Reading the surface of an ArnR1-like winged helix protein

The surface this binder covers is mostly helical, with oily side chains lying between charged ones toward the target's C-terminal end. The target is an ArnR1-like winged helix-turn-helix domain-containing protein from Methanosarcina, and the binder is an 86-residue minibinder. Every structure here is computed, and the effect of each change is inferred from a model's assessment of the interface rather than measured.

The target sequence: MLPTKRYALIYFESVDSYKDYFESTVGEELVLKRRSRTDIAVDILRVAMNGAKKTHIVYEVNLNFNIAQKYLEMLKEKELIRHENGVFITTDKGKVFQEMAKELKL

The starting binder: PPLYRVNPVMIPDEDEDEDEDEDEDEGEYTVDVTLTGEELRVFLELSPRLSRRKFRRLMRKALRWARGDGRKAMDLFLDLLRIAFQ

Backbone model:
């Protein structure tokens, strides 16, 4: 929940896939920013908090399938998320990781 | 693989961050864990990217989750560093 900000953050995974701010003319507070690895991990864990299929995670976190798979494998290996019957569910360790990652950004 | 004991002394100096008093009076935490060579490398290379205040707050959260189990707390802490800085 971003209570006070009015700008749009545009996320790009590929560095040169975009000529960037093609739309910077819409407002003056448009910020073009590449998401950090931590931001992506936190978003995946948030979407999977109550269980999510891979396609739902890909859609909600705005990733391509290959990138999402890479993150899900890493998160599973670190036991931050578990995978059962096609559903990814954030573990208790993963919930604490989210809190720590948010603290890291402050 | 060599085993290492991590002491708070390796943490950057307790300096002036933006806002020290709101937390728990700078209490020190001793995390008694044995690190593998790879874990030690990660710790030594990446933990200095945290201010002393952030280091303490993050480790405290990890320790609280781990119920004081230094091994579990360090595992979670190192995973945060790997994801954030590697």
């Amino acid at each position: 929940m971003l209570p006070t900000k009015r700008y749009a953050l545009i996320y790009f995974e590929s560095v040169d896939s975009y000529k960037d701010y093609f739309e910077s003319t819409v407002g003056e507070e448009l910020v073009l920013k590449r998401r950090s690895r931590t931001d992506i991990a936190v978003d995946i864990l948030r979407v999977a908090m109550n269980g999510a299929k891979k396609t739902h995670i890909v859609y909600e976190v705005n990733l391509n399938f290959n990138i999402a798979q890479k993150y899900l494998e890493m998160l599973k290996e670190k036991e931050l998320i578990r995978h059962e019957n096609g559903v990814f569910i954030t573990t208790d360790k993963g919930k604490v990781f989210q809190e720590m990652a948010k603290e890291l950004k402050l | 693989p060599p085993l290492y004991r991590v002491n708070p002394v390796m943490i950057p100096d307790e300096d002036e961050d933006e806002d020290e008093d709101e937390d728990e009076d700078e209490g020190e935490y001793t995390v008694d864990v044995t690190l593998t060579g790879e874990e030690l490398r990660v710790f030594l290379e990446l933990s200095p990217r945290l201010s002393r205040r952030k280091f303490r707050r993050l480790m405290r959260k990890a320790l609280r989750w781990a119920r004081g189990d230094g091994r579990k707390a360090m595992d979670l802490f190192l995973d945060l560093l790997r994801i954030a800085f590697q």

Each candidate is built on the best design so far and compared with it. Changed residues always belong to the binder, and the residues they touch belong to the target.

Does K54→M/D79→E/L80→I leave predicted binding intact? K54 hydrogen-bonds to the backbone of L104 and L106, D79 forms salt bridges with K78 and K93, and L80 rests against F97, M100, A101 and L104. No, it badly impairs binding in the model, which cannot place the binder with confidence. Methionine cannot make lysine's hydrogen bonds, but any of the three changes could be responsible.

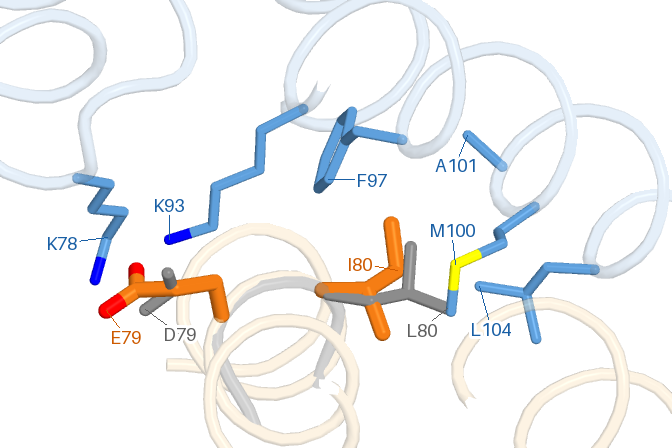
L80→I and D79→E near target K78, K93, F97, M100, A101 and L104, with old side chains gray, new ones orange and target residues blue. Dashes in these pictures mark polar contacts in a single prediction; the discussion ignores those that don't recur across predictions.

Will L58→Y/A62→V let the binder engage the target more strongly? L58 lies against M100 and E103, and A62 against M100. No, less strongly, by prediction. Y58 adds hydrogen bonds to E103 and the M100 backbone, and V62 still meets M100. But the binder shifts, K54 trades its bonds to L104 and L106 for one to E103, and binder F85 leaves L104. The extra bulk may displace more than it adds.

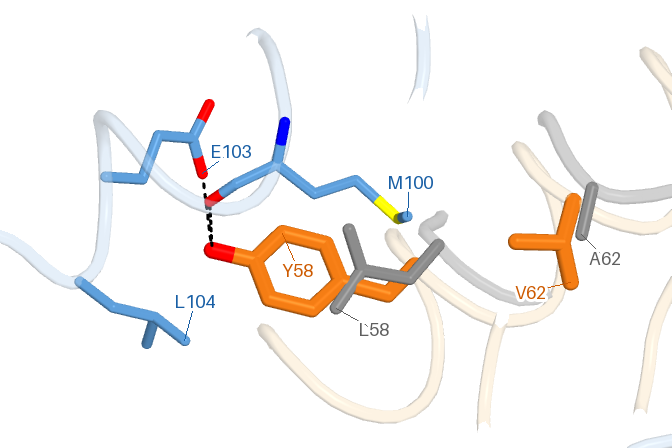
L58→Y and A62→V beside target M100, E103 and L104.

Would L50→E/L58→D/L76→D be a step backward? L50 grazes L104, L58 covers M100 and E103, and L76 nestles among K93, V96, F97 and M100. Yes, predicted binding worsens sharply, and no reliable pose emerges. Burying acids against a largely oily surface probably costs too much, since they must shed their water.

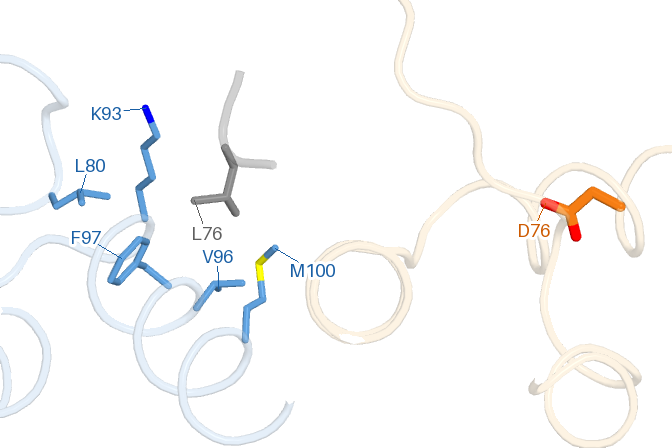
L76→D with target K93, V96, F97 and M100.

Is the predicted effect of A62→E/D79→T on affinity positive, negative or null? A62 touches M100, and D79 bridges K78 and K93. Strongly negative, with the binder's placement uncertain. The pair puts a charge beside methionine and removes one from between two lysines, and either could hurt.

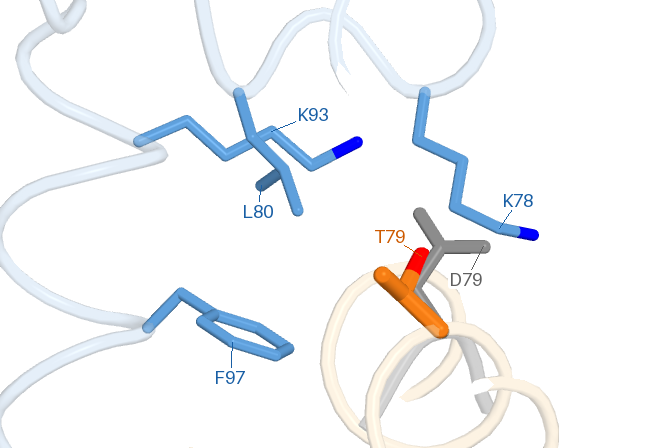
D79→T near target K78, K93 and F97.

Is L58→V/D79→N/I83→M a stronger or a weaker binder? L58 meets M100 and E103, D79 holds the two lysines, and I83 touches M74, K78 and F97 while its backbone bonds to R37. A much weaker one, the model says. V58 keeps its partners and M83 reaches further, to T38 and A41, but N79 manages only a hydrogen bond to K78. Losing both salt bridges is a plausible cause, though the shifted binder also loosens its hold on L104 and L106.

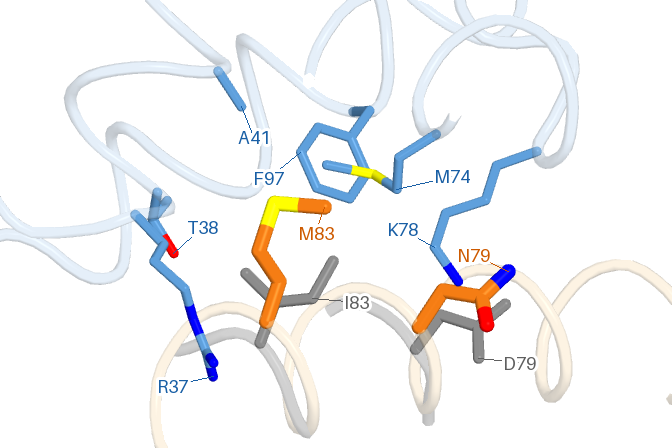
I83→M and D79→N among target R37, T38, A41, M74, K78 and F97.

Is L3→T/P8→I/L80→F predicted to be an improvement? L3 and P8 have no lasting contacts, while L80 sits on F97, M100, A101 and L104. Yes, an improvement, and all three changes carry forward. F80 meets the same four residues, T3 stays clear and I8 brushes I10. As the binder resettles, its A62 leaves M100 and its L76 leaves F97. The broad ring may fill the oily patch better, though its share of the gain is not isolated.

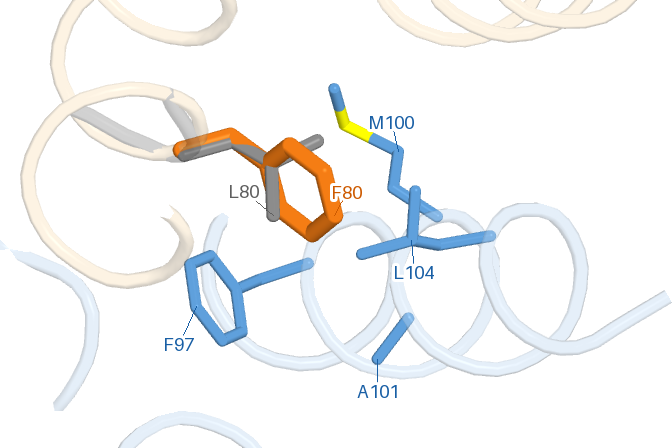
L80→F against target F97, M100, A101 and L104.

Does E45→D/L76→E/F85→L preserve predicted binding? E45 makes no regular contact, L76 covers K93, V96 and M100, and F85 touches L104. No, it severely impairs it, leaving no trustworthy pose. As with the earlier aspartate, an acid at 76 seems ill suited to V96 and M100, even with K93 nearby.

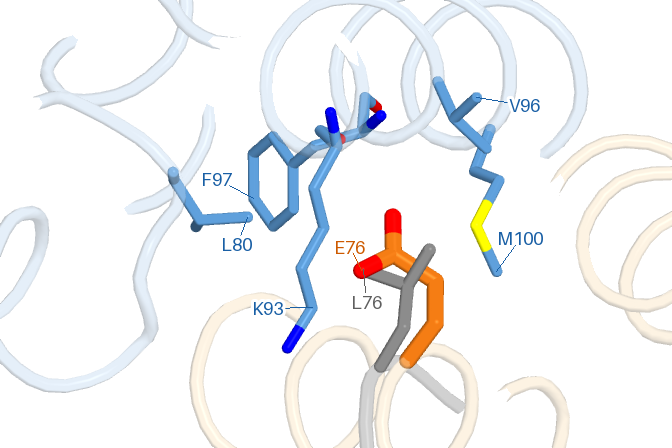
L76→E near target K93, V96, F97 and M100.

Will V6→I/F43→A/P48→K strengthen engagement? V6 is free of the target, F43 leans on I10 and F22, and P48 on F22. No, the candidate is expected to bind far less strongly. A43 loses touch, while I6 and K48 only skim Y7 and V26. Giving up this second oily contact may matter, and so may the lost K54 bond to L106 and F85 contact with L104.

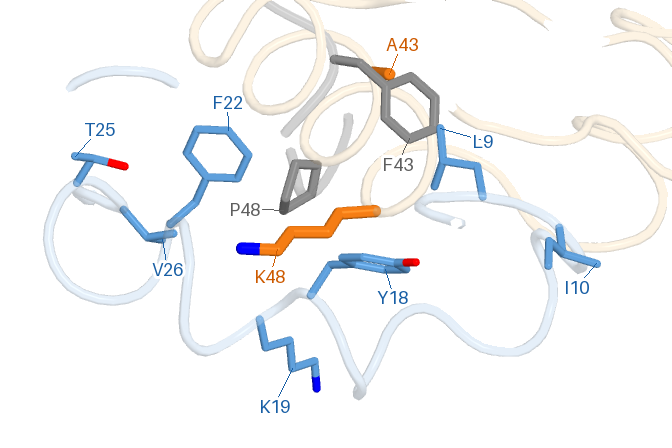
P48→K and F43→A near target I10, F22 and V26.

Would M10→L/F43→V/R52→K set the binder back? M10 rests on F12, F43 on I10 and F22, and R52 grazes F12. No, the prediction is more like standing still, and the changes are not kept. L10 and K52 lose contact, V43 just reaches I10, and binder V9 picks up L9. Apparently the ring at 43 is not essential.

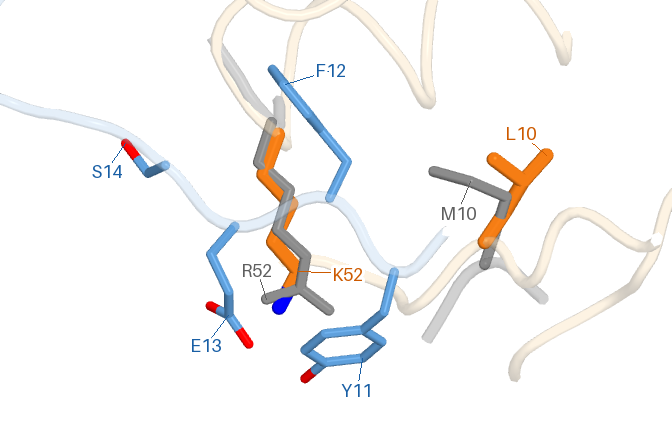
R52→K and M10→L beside target Y11, F12 and E13.

What is the computed effect of R82→E/Q86→M on affinity? R82 sits near the like charge of K78, and Q86 brushes R37. Positive, and both changes are kept. E82 forms a salt bridge with K78, while M86 still only brushes R37. Turning repulsion into attraction is the likeliest explanation.

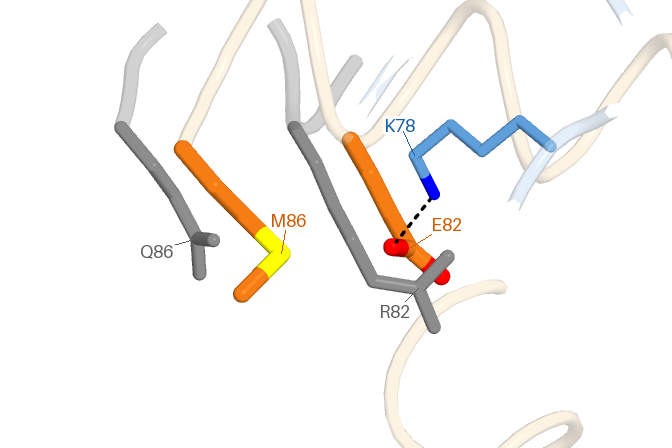
R82→E and Q86→M, with target K78.

Which better describes R5→L/F85→M, stronger or weaker? R5 has no settled partner, and F85 touches L104. Weaker, by prediction. L5 gains a backbone hydrogen bond with R6 and lies against Y7, but M85 loses the target. The new peripheral contacts may not make up for that loss and the accompanying shift.

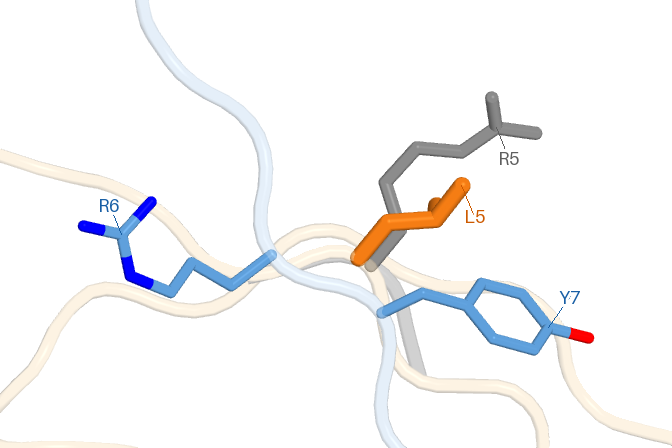
R5→L next to target R6 and Y7.

Does the model rate P48→F/W65→A above the best design so far? P48 now has no consistent contact, while W65 spans K93 and V96. No, it is a large step backward, with no dependable placement. Alanine probably leaves bare the surface that tryptophan covered, though a bulky F48 could also interfere.

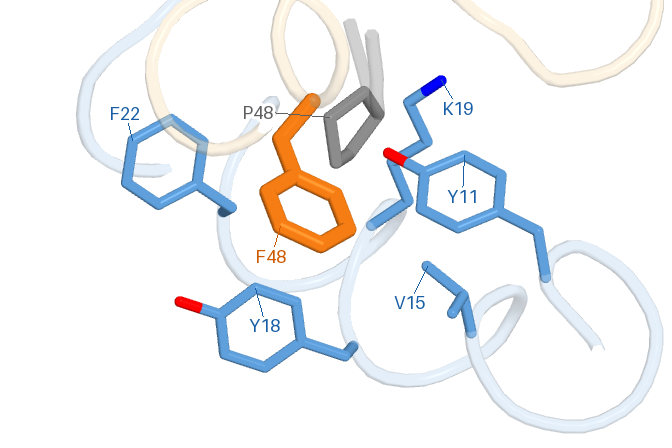
P48→F near target Y11, V15, Y18, K19 and F22.

Does predicted binding survive N7→L/F80→I? N7 skims L9 and I10, and F80 covers F97, M100, A101 and L104. No, it suffers greatly. Both new residues keep the same neighbors, yet binder K54 and F85 no longer press on L104. Both candidates with isoleucine at 80 fare badly, suggesting that this patch needs the right shape as well as an oily side chain.

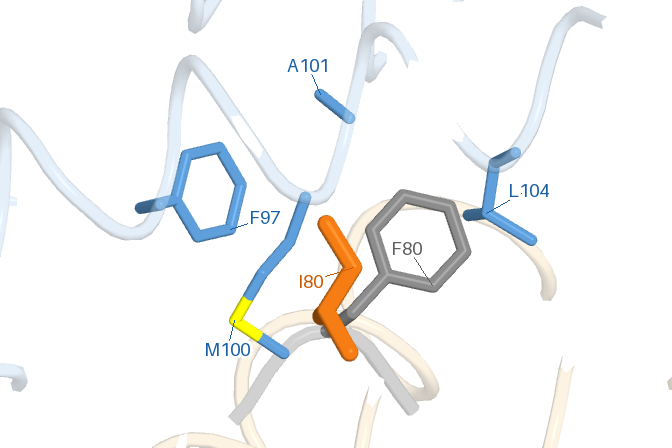
F80→I against target F97, M100, A101 and L104.

Will V9→I/R49→K/F55→L tighten the binder's hold? V9 grazes I10, and neither R49 nor F55 has a steady partner. No, the predicted hold is weaker. I9 forms a backbone hydrogen bond with L9 and meets Y11, L55 brushes Y7, and binder K61 loses E99. These contacts do not clearly explain the decline.

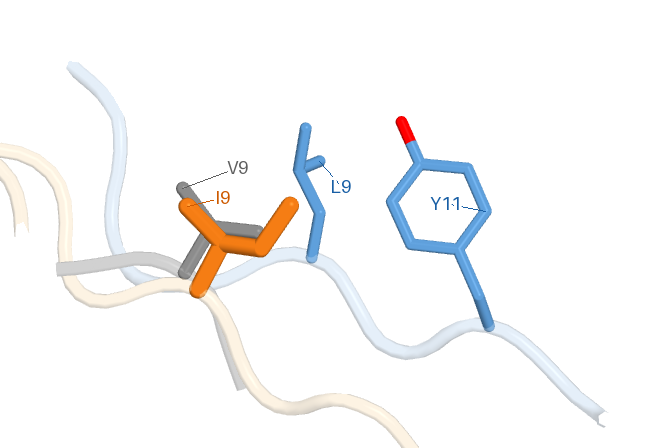
V9→I beside target L9 and Y11.

Would F43→S/P48→V/R52→A be a step backward? F43 now lies on I10 and F12, while the other two stand clear. Yes, modelled binding worsens greatly. S43 loses contact, V48 just reaches I10 and F12, and binder K54 lets go of L104. Since the candidate with valine at 43 holds level and those with alanine or serine do not, some oily bulk may be needed there.

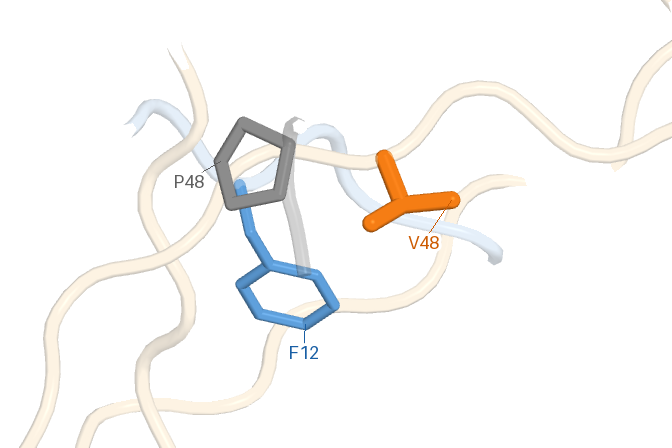
P48→V near target F12.

Is I11→E/K61→I positive, negative or null for predicted affinity? I11 makes no lasting contact, and K61 lies along E99, M100 and E103. Positive, and both changes carry forward. I61 keeps those neighbors, E11 stays off the target, and binder F85 leaves L104, so that contact appears dispensable. Isoleucine may cover M100 better than flexible lysine, while glutamate may suit an exposed loop.

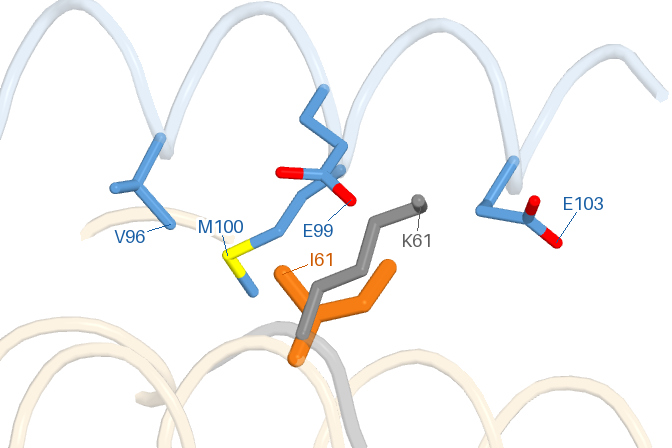
K61→I by target V96, E99, M100 and E103.

Does E11→I/W65→V/F85→L make a stronger binder or a weaker one? Of these, only W65 regularly touches the target, at K93 and V96. A far weaker one by prediction, and the pose is uncertain. Shrinking the tryptophan again coincides with a steep drop, which points to a need for its broad ring.

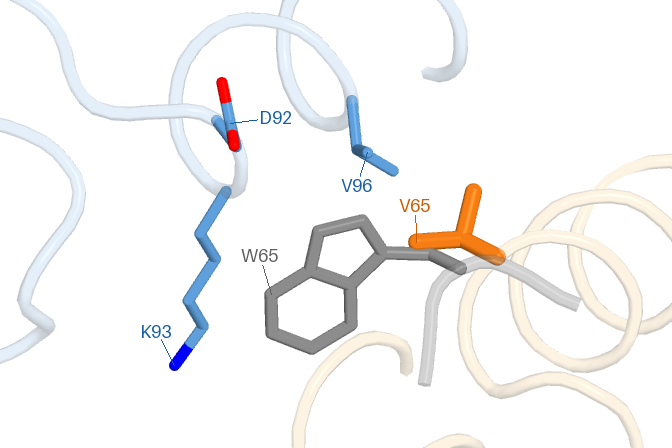
W65→V near target D92, K93 and V96.

Is T34→V/E82→R predicted to improve on the best design so far? T34 is away from the interface, and E82 pairs with K78. No, it is a step backward. V34 stays out of contact, and R82 again faces a like charge. Although other contacts shift too, this reversal supports the case for an acid at 82.

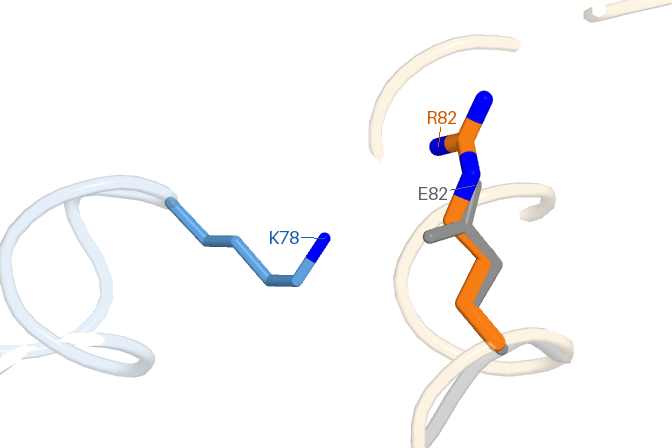
E82→R facing target K78.

Does R52→V/D79→E leave modelled binding intact? R52 now hydrogen-bonds to the F12 backbone, and D79 bridges K78 and K93. No, it impairs binding heavily. V52 touches R6 instead, and E79 keeps only the salt bridge to K93. Aspartate's shorter reach may be what lets it serve both lysines, though the lost bond to F12 could contribute.

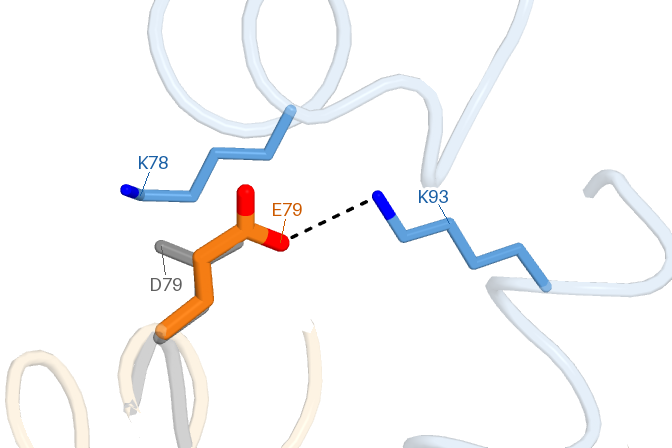
D79→E with target K78 and K93.

The best design overall carries L3→T/P8→I/I11→E/K61→I/L80→F/R82→E/Q86→M. It is predicted to bind far better than the start, with a confidently modelled interface.

Its sequence: PPTYRVNIVMEPDEDEDEDEDEDEDEGEYTVDVTLTGEELRVFLELSPRLSRRKFRRLMRIALRWARGDGRKAMDLFLDFLEIAFM

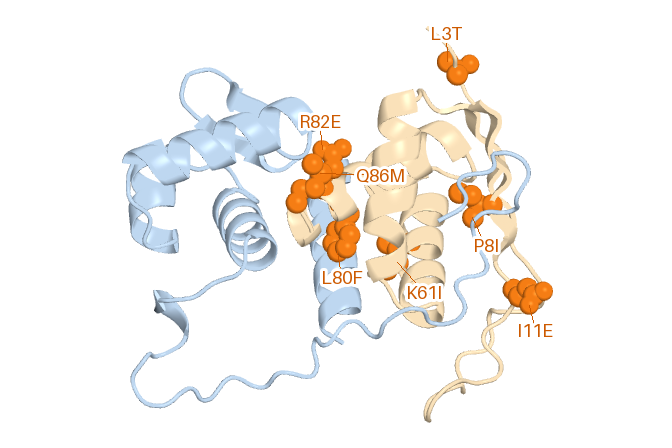
The final complex, with the target pale blue, the binder pale orange and side chains that differ from the start as orange spheres.

The predictions favor a binder whose second and third helices cover the target's V96, F97, M100, A101 and L104 with well-fitted hydrophobic side chains: phenylalanine at 80, leucines at 58 and 76, isoleucine at 61 and tryptophan at 65, with I83 extending the cover to M74. Around that core they favor matching charges, with binder D79 between target K78 and K93, binder E82 beside K78, and binder R57 paired with E103. Binder K54 and R52 add hydrogen bonds to the target backbone at L104 and F12.

They disfavor acids at 58, 62 or 76, small residues at 43 or 65, isoleucine at 80, arginine at 82 and every replacement tried for D79. Because the changes come in groups, these preferences are inferences, best supported where a pattern recurs. Extra contacts at the edges count for little in these predictions when the core or its salt bridges are disturbed.